# Fitting a nanobody to mitochondrial Hsp10

How does a binder hold a surface where small hydrophobic patches lie among charged side chains and exposed backbone? It must cover the greasy parts without stranding polar groups that water would otherwise satisfy. That is the problem posed by this site on the mitochondrial 10 kDa heat shock protein (Hsp10) from Dikarya.

Target sequence: MSTALKSIKSLAPLLDRVLVQRIKAETRTAAGIYLPESSVKELNEARVLAVGPGGLDKDGKRVSCGVQAGDKVLIPQYGGSPVKVGEEEYTLFRDHDILAKINE

Starting nanobody: QVKLQQSGGGLVQPGGSLRLSCAASESDDFIYLWGWYRQAPGNQRELVATISFNDNTNYADSVKGRFTISRDNAKNTVYLQMNNLEPGDTAVYYCNLRIIRPNGRTKDYWGQGTQVTVSS

Structure prediction before any mutation:
Amino acid sequence: MSTALKSIKSLAPLLDRVLVQRIKAETRTAAGIYLPESSVKELNEARVLAVGPGGLDKDGKRVSCGVQAGDKVLIPQYGGSPVKVGEEEYTLFRDHDILAKINE
Amino acid sequence: QVKLQQSGGGLVQPGGSLRLSCAASESDDFIYLWGWYRQAPGNQRELVATISFNDNTNYADSVKGRFTISRDNAKNTVYLQMNNLEPGDTAVYYCNLRIIRPNGRTKDYWGQGTQVTVSS
């Protein structure tokens, strides 16, 4: 019997999975004009919160993820596995599906 | 606002050990990443080690095998155990923590810094 997930802090990504939180667009322009929700463009940038230990290669050797907690990343517009905890939304991606690391 | 109180540091001979501590005030924010950074005079601040809320660790190549980051959730404290210290480890060490808000944006908090000097 599974228990309900009470906090994202209880989730540990397995293999090469990467937990991200999508960075949401501002609802106001620089001039302070309030945008309707339907006109807010979804960003495909996210912050890496946690990474799994890495997948295995054909020889069973651990291959670390290409990103680490703290990284800002570019993700596909679609895809990933959503994880909802209360009102908060997170997404799991496979390491290889993350498009790029955004250098800050 | 989160306040950070660092302790530890000081003067040590090569080959010695030190343990740095960084205690955070209580906060309702989601602290997802803790870190230690260091800066020697004339150099850029560099990452030493990080630990995530799910205990993923990452270390700079220069300190792997010698330094260990850990945290104690009950005390809201992060530690850096530094073994086999070298003169090149001499720097001001800063602790950092990073929160993330539901909109995906982050904020960093920094400790005041503590001097570590490795010299005979």
């Amino acid at each position: 019997m599974s228990t309900a997930l009470k906090s994202i802090k209880s989730l540990a990504p397995l293999l090469d999975r990467v937990l991200v939180q999508r960075i949401k667009a501002e609802t106001r322009t620089a001039a302070g004009i309030y945008l309707p929700e339907s006109s807010v463009k979804e960003l495909n940038e996210a912050r890496v919160l946690a990474v799994g230990p890495g997948g295995l290669d054909k020889d069973g050797k651990r291959v670390s993820c290409g990103v680490q907690a703290g990284d800002k990343v570019l993700i596909p517009q679609y895809g990933g596995s959503p994880v909802k905890v209360g009102e908060e939304e997170y997404t799991l991606f496979r390491d290889h599906d993350i498009l790029a690391k955004i250098n800050e | 606002q989160v306040k950070l109180q660092q302790s530890g540091g000081g003067l040590v001979q090569p080959g010695g050990s030190l343990r740095l501590s960084c205690a955070a005030s209580e906060s309702d924010d989601f602290i997802y990443l803790w870190g230690w950074y260091r800066q020697a005079p004339g150099n850029q601040r560099e990452l030493v080690a990080t630990i995530s809320f799910n205990d993923n660790t990452n270390y700079a190549d220069s300190v792997k095998g010698r330094f260990t980051i850990s945290r104690d959730n009950a005390k809201n404290t992060v530690y850096l155990q530094m073994n086999n210290l070298e003169p090149g480890d001499t720097a001001v060490y800063y602790c950092n923590l990073r929160i993330i808000r539901p909109n995906g944006r982050t904020k960093d908090y920094w400790g005041q810094g503590t001097q570590v000097t490795v010299s005979s």

All structures and effects described here come from computational predictions of the interface, not from measurements. Numbering runs sequentially along each chain rather than by an antibody scheme. Mutations are always in the binder, and each design is built on and compared with the best design so far.

## CDR2 and the tip of CDR3

The first design combines N56V and N58R in CDR2, and the predicted effect on binding is favorable. Val56 gives up asparagine's hydrogen bond to the backbone of target Val51, but the binder's Asn54 now bonds there. Arg58, like the asparagine before it, packs and hydrogen-bonds against target Gln68. Neither mutation can be credited alone, and both are carried forward.

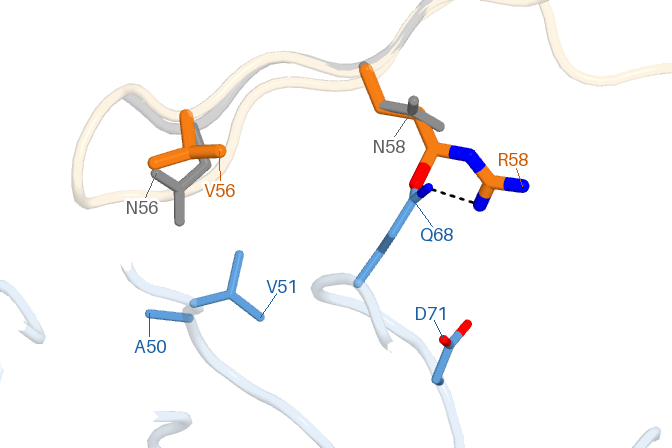
N56V and N58R beside target Ala50, Val51, Gln68 and Asp71, with old side chains gray, new ones orange and target residues blue. Dashes in these pictures mark polar contacts in a single prediction; the discussion ignores those that don't recur across predictions.

The P102R variant is predicted to keep about the same affinity. In CDR3, Arg102 forms salt bridges with target Glu87 and Glu88, while proline's backbone hydrogen bond to target Gln21 passes to the binder's Gly104. Exposed ion pairs often barely repay the water they displace, which may apply here. Pro102 stays.

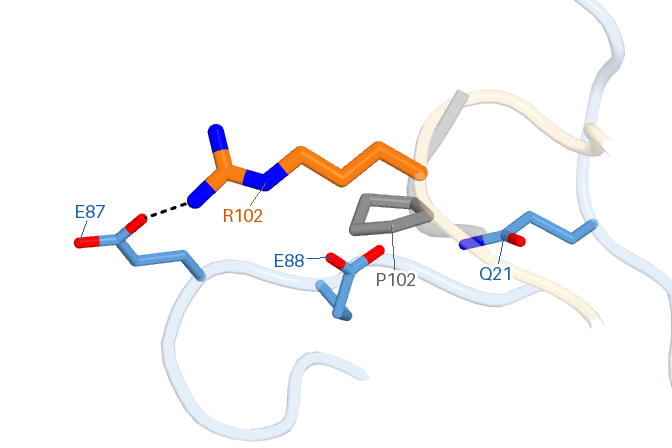
P102R with target Gln21, Glu87 and Glu88.

## Opposite the target's Leu49 and Gln68

With Y32W and R58Y, modelled target engagement falls below that of the best design so far. In CDR1, Trp32 extends tyrosine's packing on target Leu49 and Gly70 to Arg47, Val48 and Ala69. Tyr58 still rests on target Gln68 but loses the hydrogen bond. Wider contact does not guarantee a better fit, and the pair is dropped.

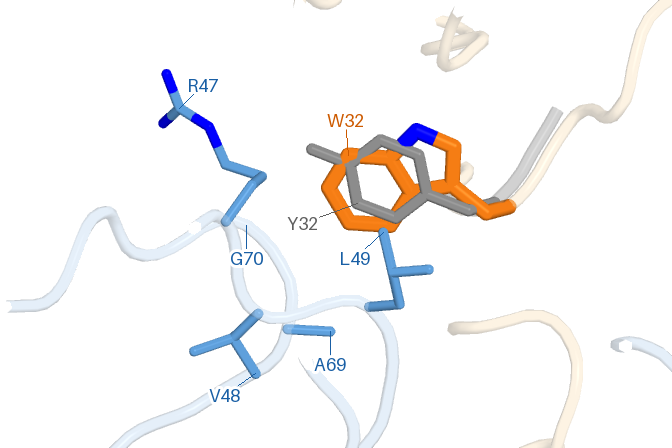
Y32W with target Arg47, Val48, Leu49, Ala69 and Gly70.

R58P leaves the binder's predicted potency essentially unchanged. Proline packs on target Gln68 without arginine's hydrogen bond, suggesting that this bond matters little in the current pose. Arg58 is retained.

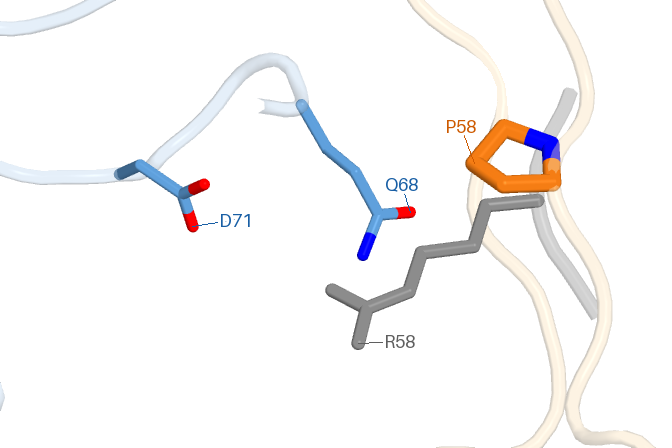
R58P with target Gln68 and Asp71.

Next, S52W and N54W alter CDR2, and the computed grip loosens sharply. Ser52 only grazed target Leu49 and Ala69, while Asn54 bonded to the backbone of target Val51. The variant cannot be placed reliably, so its contacts are unknown. Two bulky indoles may simply not fit, and both are discarded.

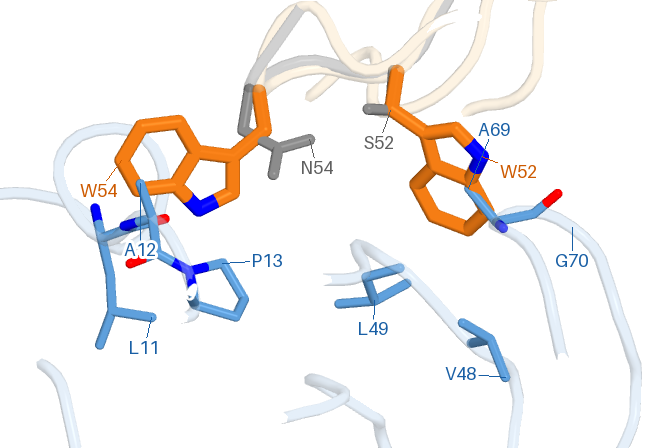
S52W and N54W laid onto the earlier pose, near target Leu11, Pro13, Leu49 and Ala69.

For Y32W, R98Q, R101P and G104N together, the predicted effect is strongly unfavorable. Glutamine removes the positive charge of binder Arg98, which lay near target Arg47 but also bonded to the backbone of target Gly70. Adding a proline and removing a glycine could reshape CDR3. No trustworthy binding mode emerges to single out a cause, and none of the four is kept.

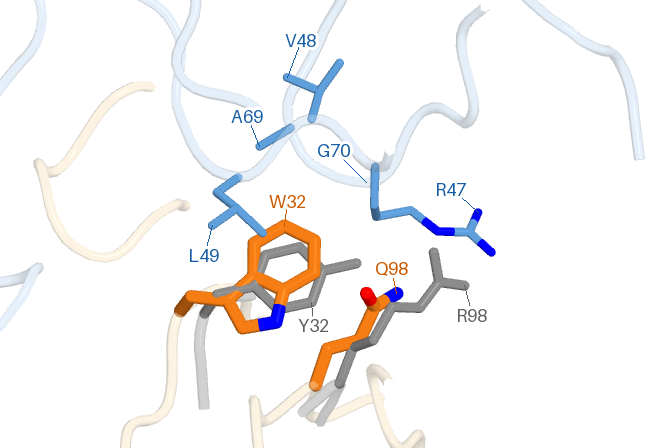
Y32W and R98Q with target Arg47, Val48, Leu49, Ala69 and Gly70.

## Along CDR3 and its neighbors

The P102N variant is expected to hold its affinity. Like proline, asparagine packs on target Glu88 and bonds to target Gln21 through its backbone. With arginine also neutral, this position appears tolerant of quite different side chains. Pro102 again stays.

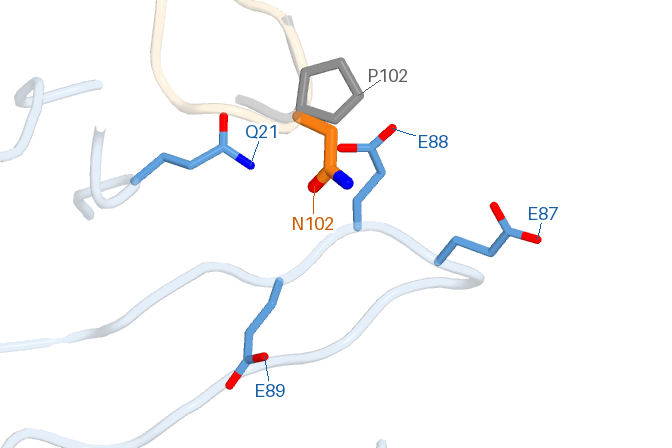
P102N with target Gln21, Glu87, Glu88 and Glu89.

Under R101Y, computed engagement improves. Arg101 only brushed target Gln21, and Tyr101 makes no lasting contact, so direct interactions do not explain the gain. The pose shifts, however. Binder Ile31 now packs on target Lys9 and Leu49, Phe30 trades its packing on target Ile8 and Lys9 for a backbone hydrogen bond to Lys9, and binder Tyr32 leaves Leu49. The benefit is probably indirect, and this becomes the best design so far.

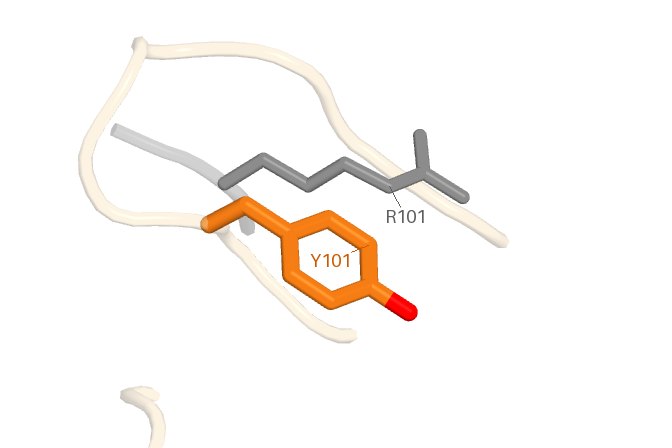
R101Y, with the old binder laid onto the new pose and no target residue close enough to draw.

D29Y, T50L, I100V and T106D make the binder less potent in the model. Tyr29 gains a backbone hydrogen bond to target Lys9, but Leu50 loses threonine's bond to target Gln68. The shorter Val100 only skims the patch of target Leu49, Ala69 and Gly70 that isoleucine covered. Asp106 forms a salt bridge with target Arg47 yet sits near target Glu104, a like charge. The losses seem to outweigh the gains, and the set is dropped.

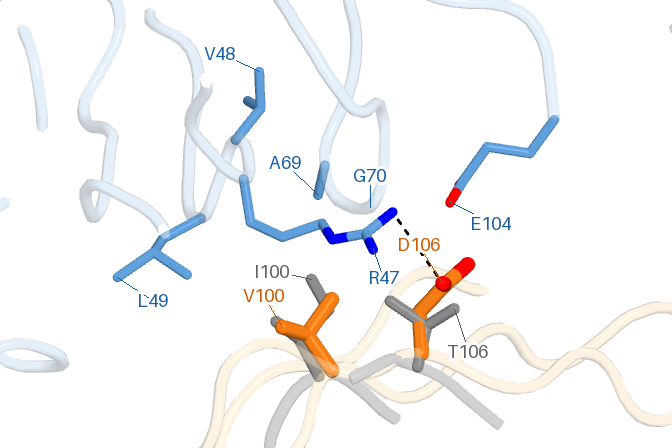
I100V and T106D with target Arg47, Leu49, Ala69, Gly70 and Glu104.

## Around the target's Gln68 loop and Ala50

When L33N is introduced into CDR1, the predicted grip weakens. Leucine packed on target Gln68 and Ala69, whereas asparagine hardly reaches Ala69. Binder Val56, Arg58 and Ile100 also lose some packing. Leucine's nonpolar bulk probably helps seat this whole region, and it is retained.

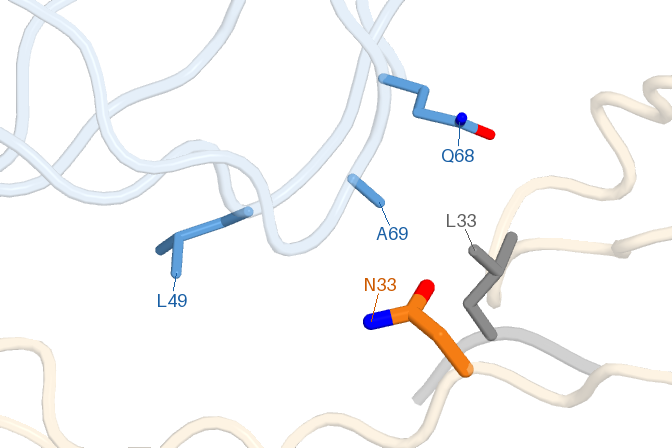
L33N with target Leu49, Gln68 and Ala69.

The modelled effect of N54F, R58S, I100Y and T106W is severely unfavorable. The mutations remove side chains that bonded to the target backbone, Asn54 at Val51 and Arg58 now at Cys65 and Val67. They also put large rings where Ile100 and Thr106 already packed. Lost bonds and crowding are both plausible causes, but the complex is too uncertain to tell. All four are abandoned.

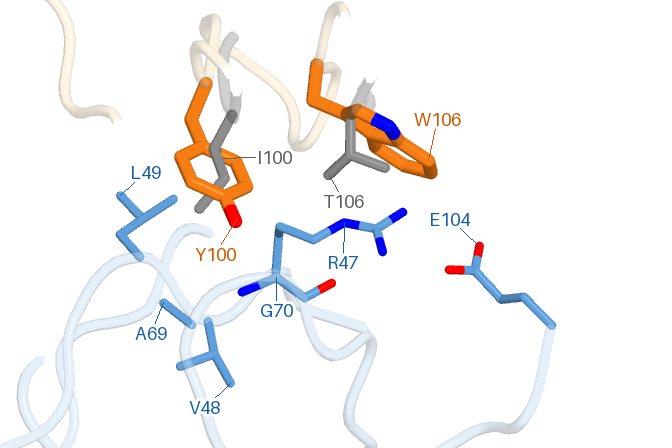
I100Y and T106W with target Arg47, Leu49, Ala69, Gly70 and Glu104.

The F53W variant has about the same computed affinity as the best design so far. In CDR2, tryptophan preserves phenylalanine's packing on target Lys9 and Ala50 and adds a hydrogen bond to the backbone of target Leu49. The bond brings no clear gain, so Phe53 remains in this comparison.

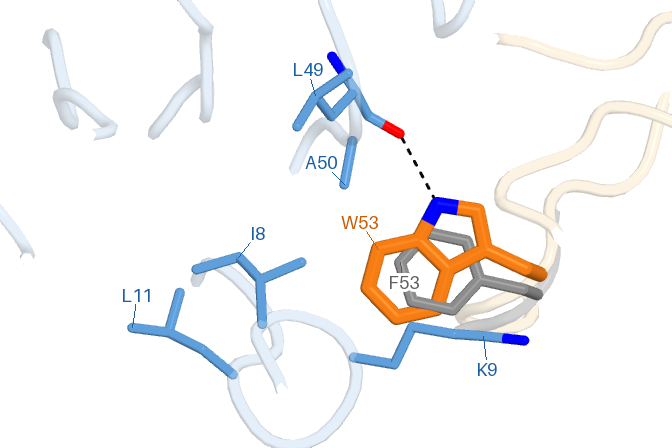
F53W with target Ile8, Lys9, Leu11, Leu49 and Ala50.

With R58N, which restores the starting residue, predicted engagement declines. Asparagine bonds to target Gln68 but loses arginine's bonds to the backbone of target Cys65 and Val67, and binder Leu33 and Val56 shed some packing. Arginine's reach appears useful in the shifted pose, although proline was tolerated in the earlier one. Arg58 stays.

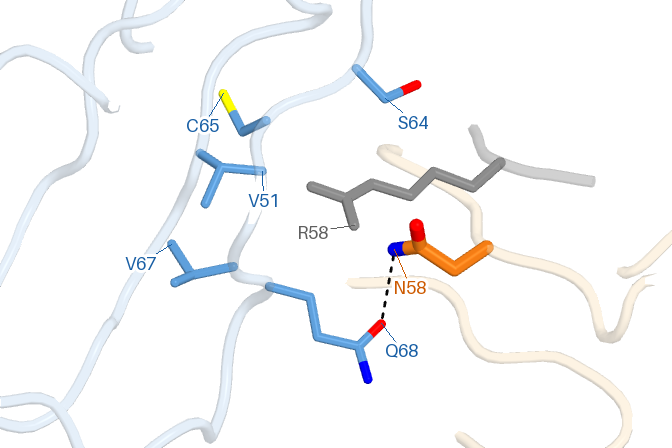
R58N with target Val51, Ser64, Cys65, Val67 and Gln68.

## Facing the target's Lys9 and Leu49

I31L, F53W, R98K and N103G render the binder more potent by prediction. Leu31 keeps isoleucine's contacts with target Lys9 and Leu49, and Trp53 again bonds to the Leu49 backbone. Lys98 packs on target Gly70, which arginine had only grazed in this pose. Gly103 makes a backbone hydrogen bond to target Gln21, where asparagine had no stable contact. Binder Asp29 replaces Phe30 in bonding to Lys9, while Ile100 leaves Leu49. F53W alone was neutral, so the gain likely needs at least one of the others. All four are carried forward.

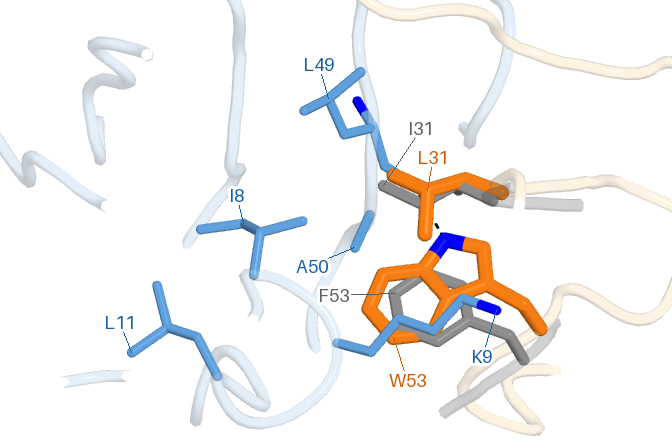
I31L and F53W with target Ile8, Lys9, Leu11, Leu49 and Ala50.

The binder then receives L31R and K98Y, and its modelled grip slackens greatly. Arginine brings a positive charge to where leucine packed on target Lys9 and Leu49, and tyrosine replaces the slender lysine against target Gly70. Repulsion or crowding could be responsible, but no dependable pose shows which. Neither mutation is adopted.

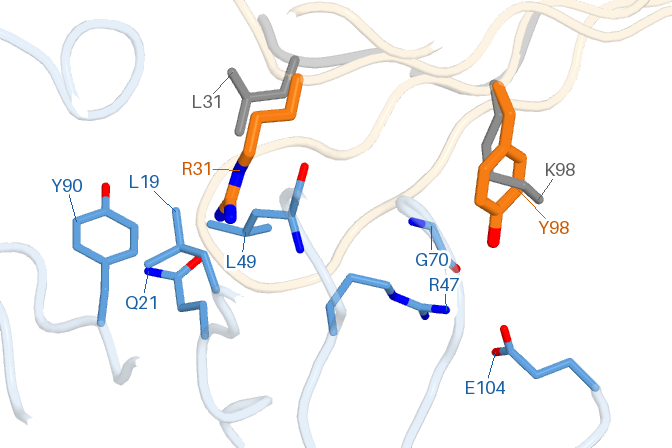
L31R and K98Y laid onto the earlier pose, near target Gln21, Arg47, Leu49, Gly70 and Glu104.

L31F, L33F, V56P and T106S have a strongly adverse effect on predicted binding. Phe31 additionally reaches target Ile8, Phe33 moves from target Gln68 toward Leu49 and Gly70, and Ser106 exchanges packing on target Arg47 for a hydrogen bond. Pro56 loses valine's hold on target Val51, Gly52 and Pro53. Binder Thr50 also loses its bond to Gln68, and Lys98 ends up near the like-charged Arg47. The larger rings may pry CDR2 away, though no mutation is isolated, and the set is dropped.

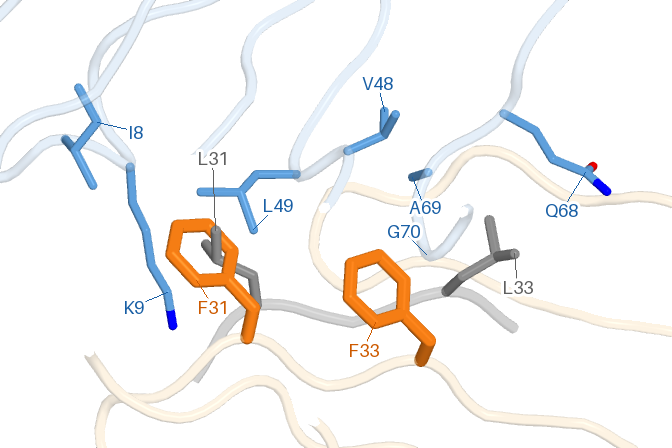
L31F and L33F with target Ile8, Lys9, Leu49, Gln68, Ala69 and Gly70.

The L31Q and T50P variant is predicted to lose much of its affinity. Gln31 leaves target Lys9 and Leu49 for Ile8, and Pro50 cannot supply threonine's hydrogen bond to target Gln68. Binder Asp29 loses its salt bridge with Lys9, and Lys98 comes off target Gly70. Proline may also distort the binder's strand. Both mutations are set aside.

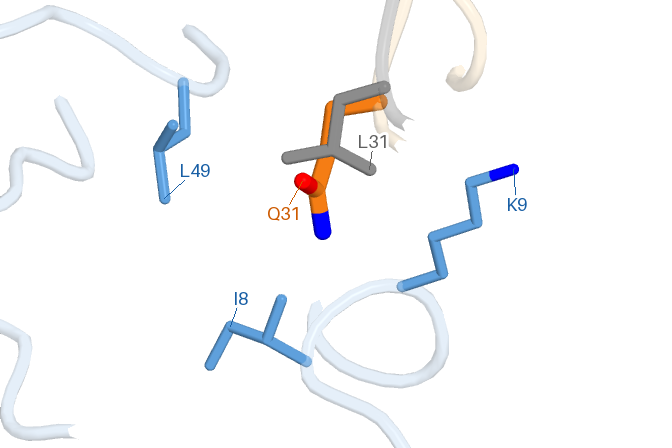
L31Q with target Ile8, Lys9 and Leu49.

With L31N alone, computed engagement is reduced. Asparagine still packs on target Leu49 and even bonds to its backbone, but it no longer covers target Lys9. Binder Asp29 loses both its hydrogen bond and its salt bridge to that lysine, and Lys98 leaves target Gly70. Leucine appears to be the better bridge between Lys9 and Leu49, so it stays.

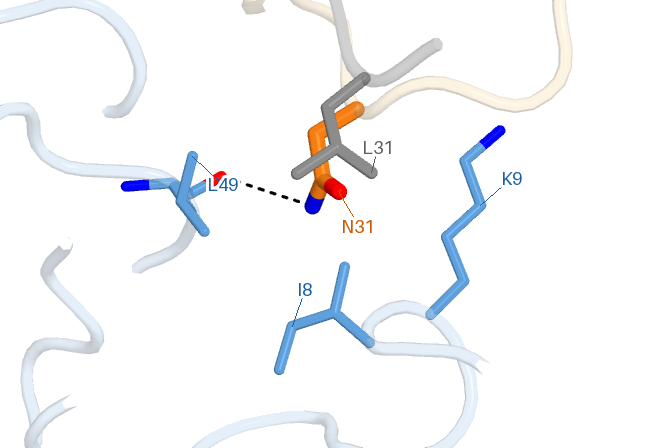
L31N with target Ile8, Lys9 and Leu49.

## What this target wants

The best design overall carries I31L, F53W, N56V, N58R, R98K, R101Y and N103G. It is predicted to bind far better than the starting nanobody, with a confidently modelled interface.

Final sequence: QVKLQQSGGGLVQPGGSLRLSCAASESDDFLYLWGWYRQAPGNQRELVATISWNDVTRYADSVKGRFTISRDNAKNTVYLQMNNLEPGDTAVYYCNLKIIYPGGRTKDYWGQGTQVTVSS

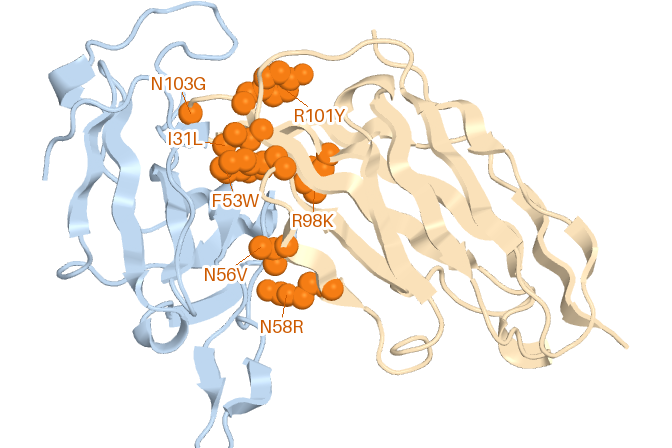
The final complex, with the target pale blue, the binder pale orange and side chains that differ from the start as orange spheres.

The predictions favor medium-sized aliphatic residues on the target's nonpolar patches: binder Leu31 across Lys9 and Leu49, Leu33 on Gln68 and Ala69, Val56 on Val51 through Pro53, and Ile100 on Ala69 and Gly70. Single mutations support this most directly at binder positions 31 and 33. Either phenylalanine or tryptophan suits binder position 53.

Around this core, the favored design pairs polar groups largely with the target's backbone. Binder Asn54 bonds to Val51, the long Arg58 reaches Cys65 and Val67, and the backbones of Gly103 and Gly104 meet Gln21 and Arg47. Binder Asp29 and Thr50 engage target Lys9 and Gln68, while Lys98 and Thr106 pack on target Gly70 and Arg47. Tyr101 seems to help through the pose, and binder position 102 is permissive.

The predictions disfavor polar replacements for Leu31 or Leu33 and a return to asparagine at position 58. Designs that add several bulky aromatics at once also fare poorly. An extra salt bridge or hydrogen bond is no assurance of better predicted binding, especially when it costs existing packing.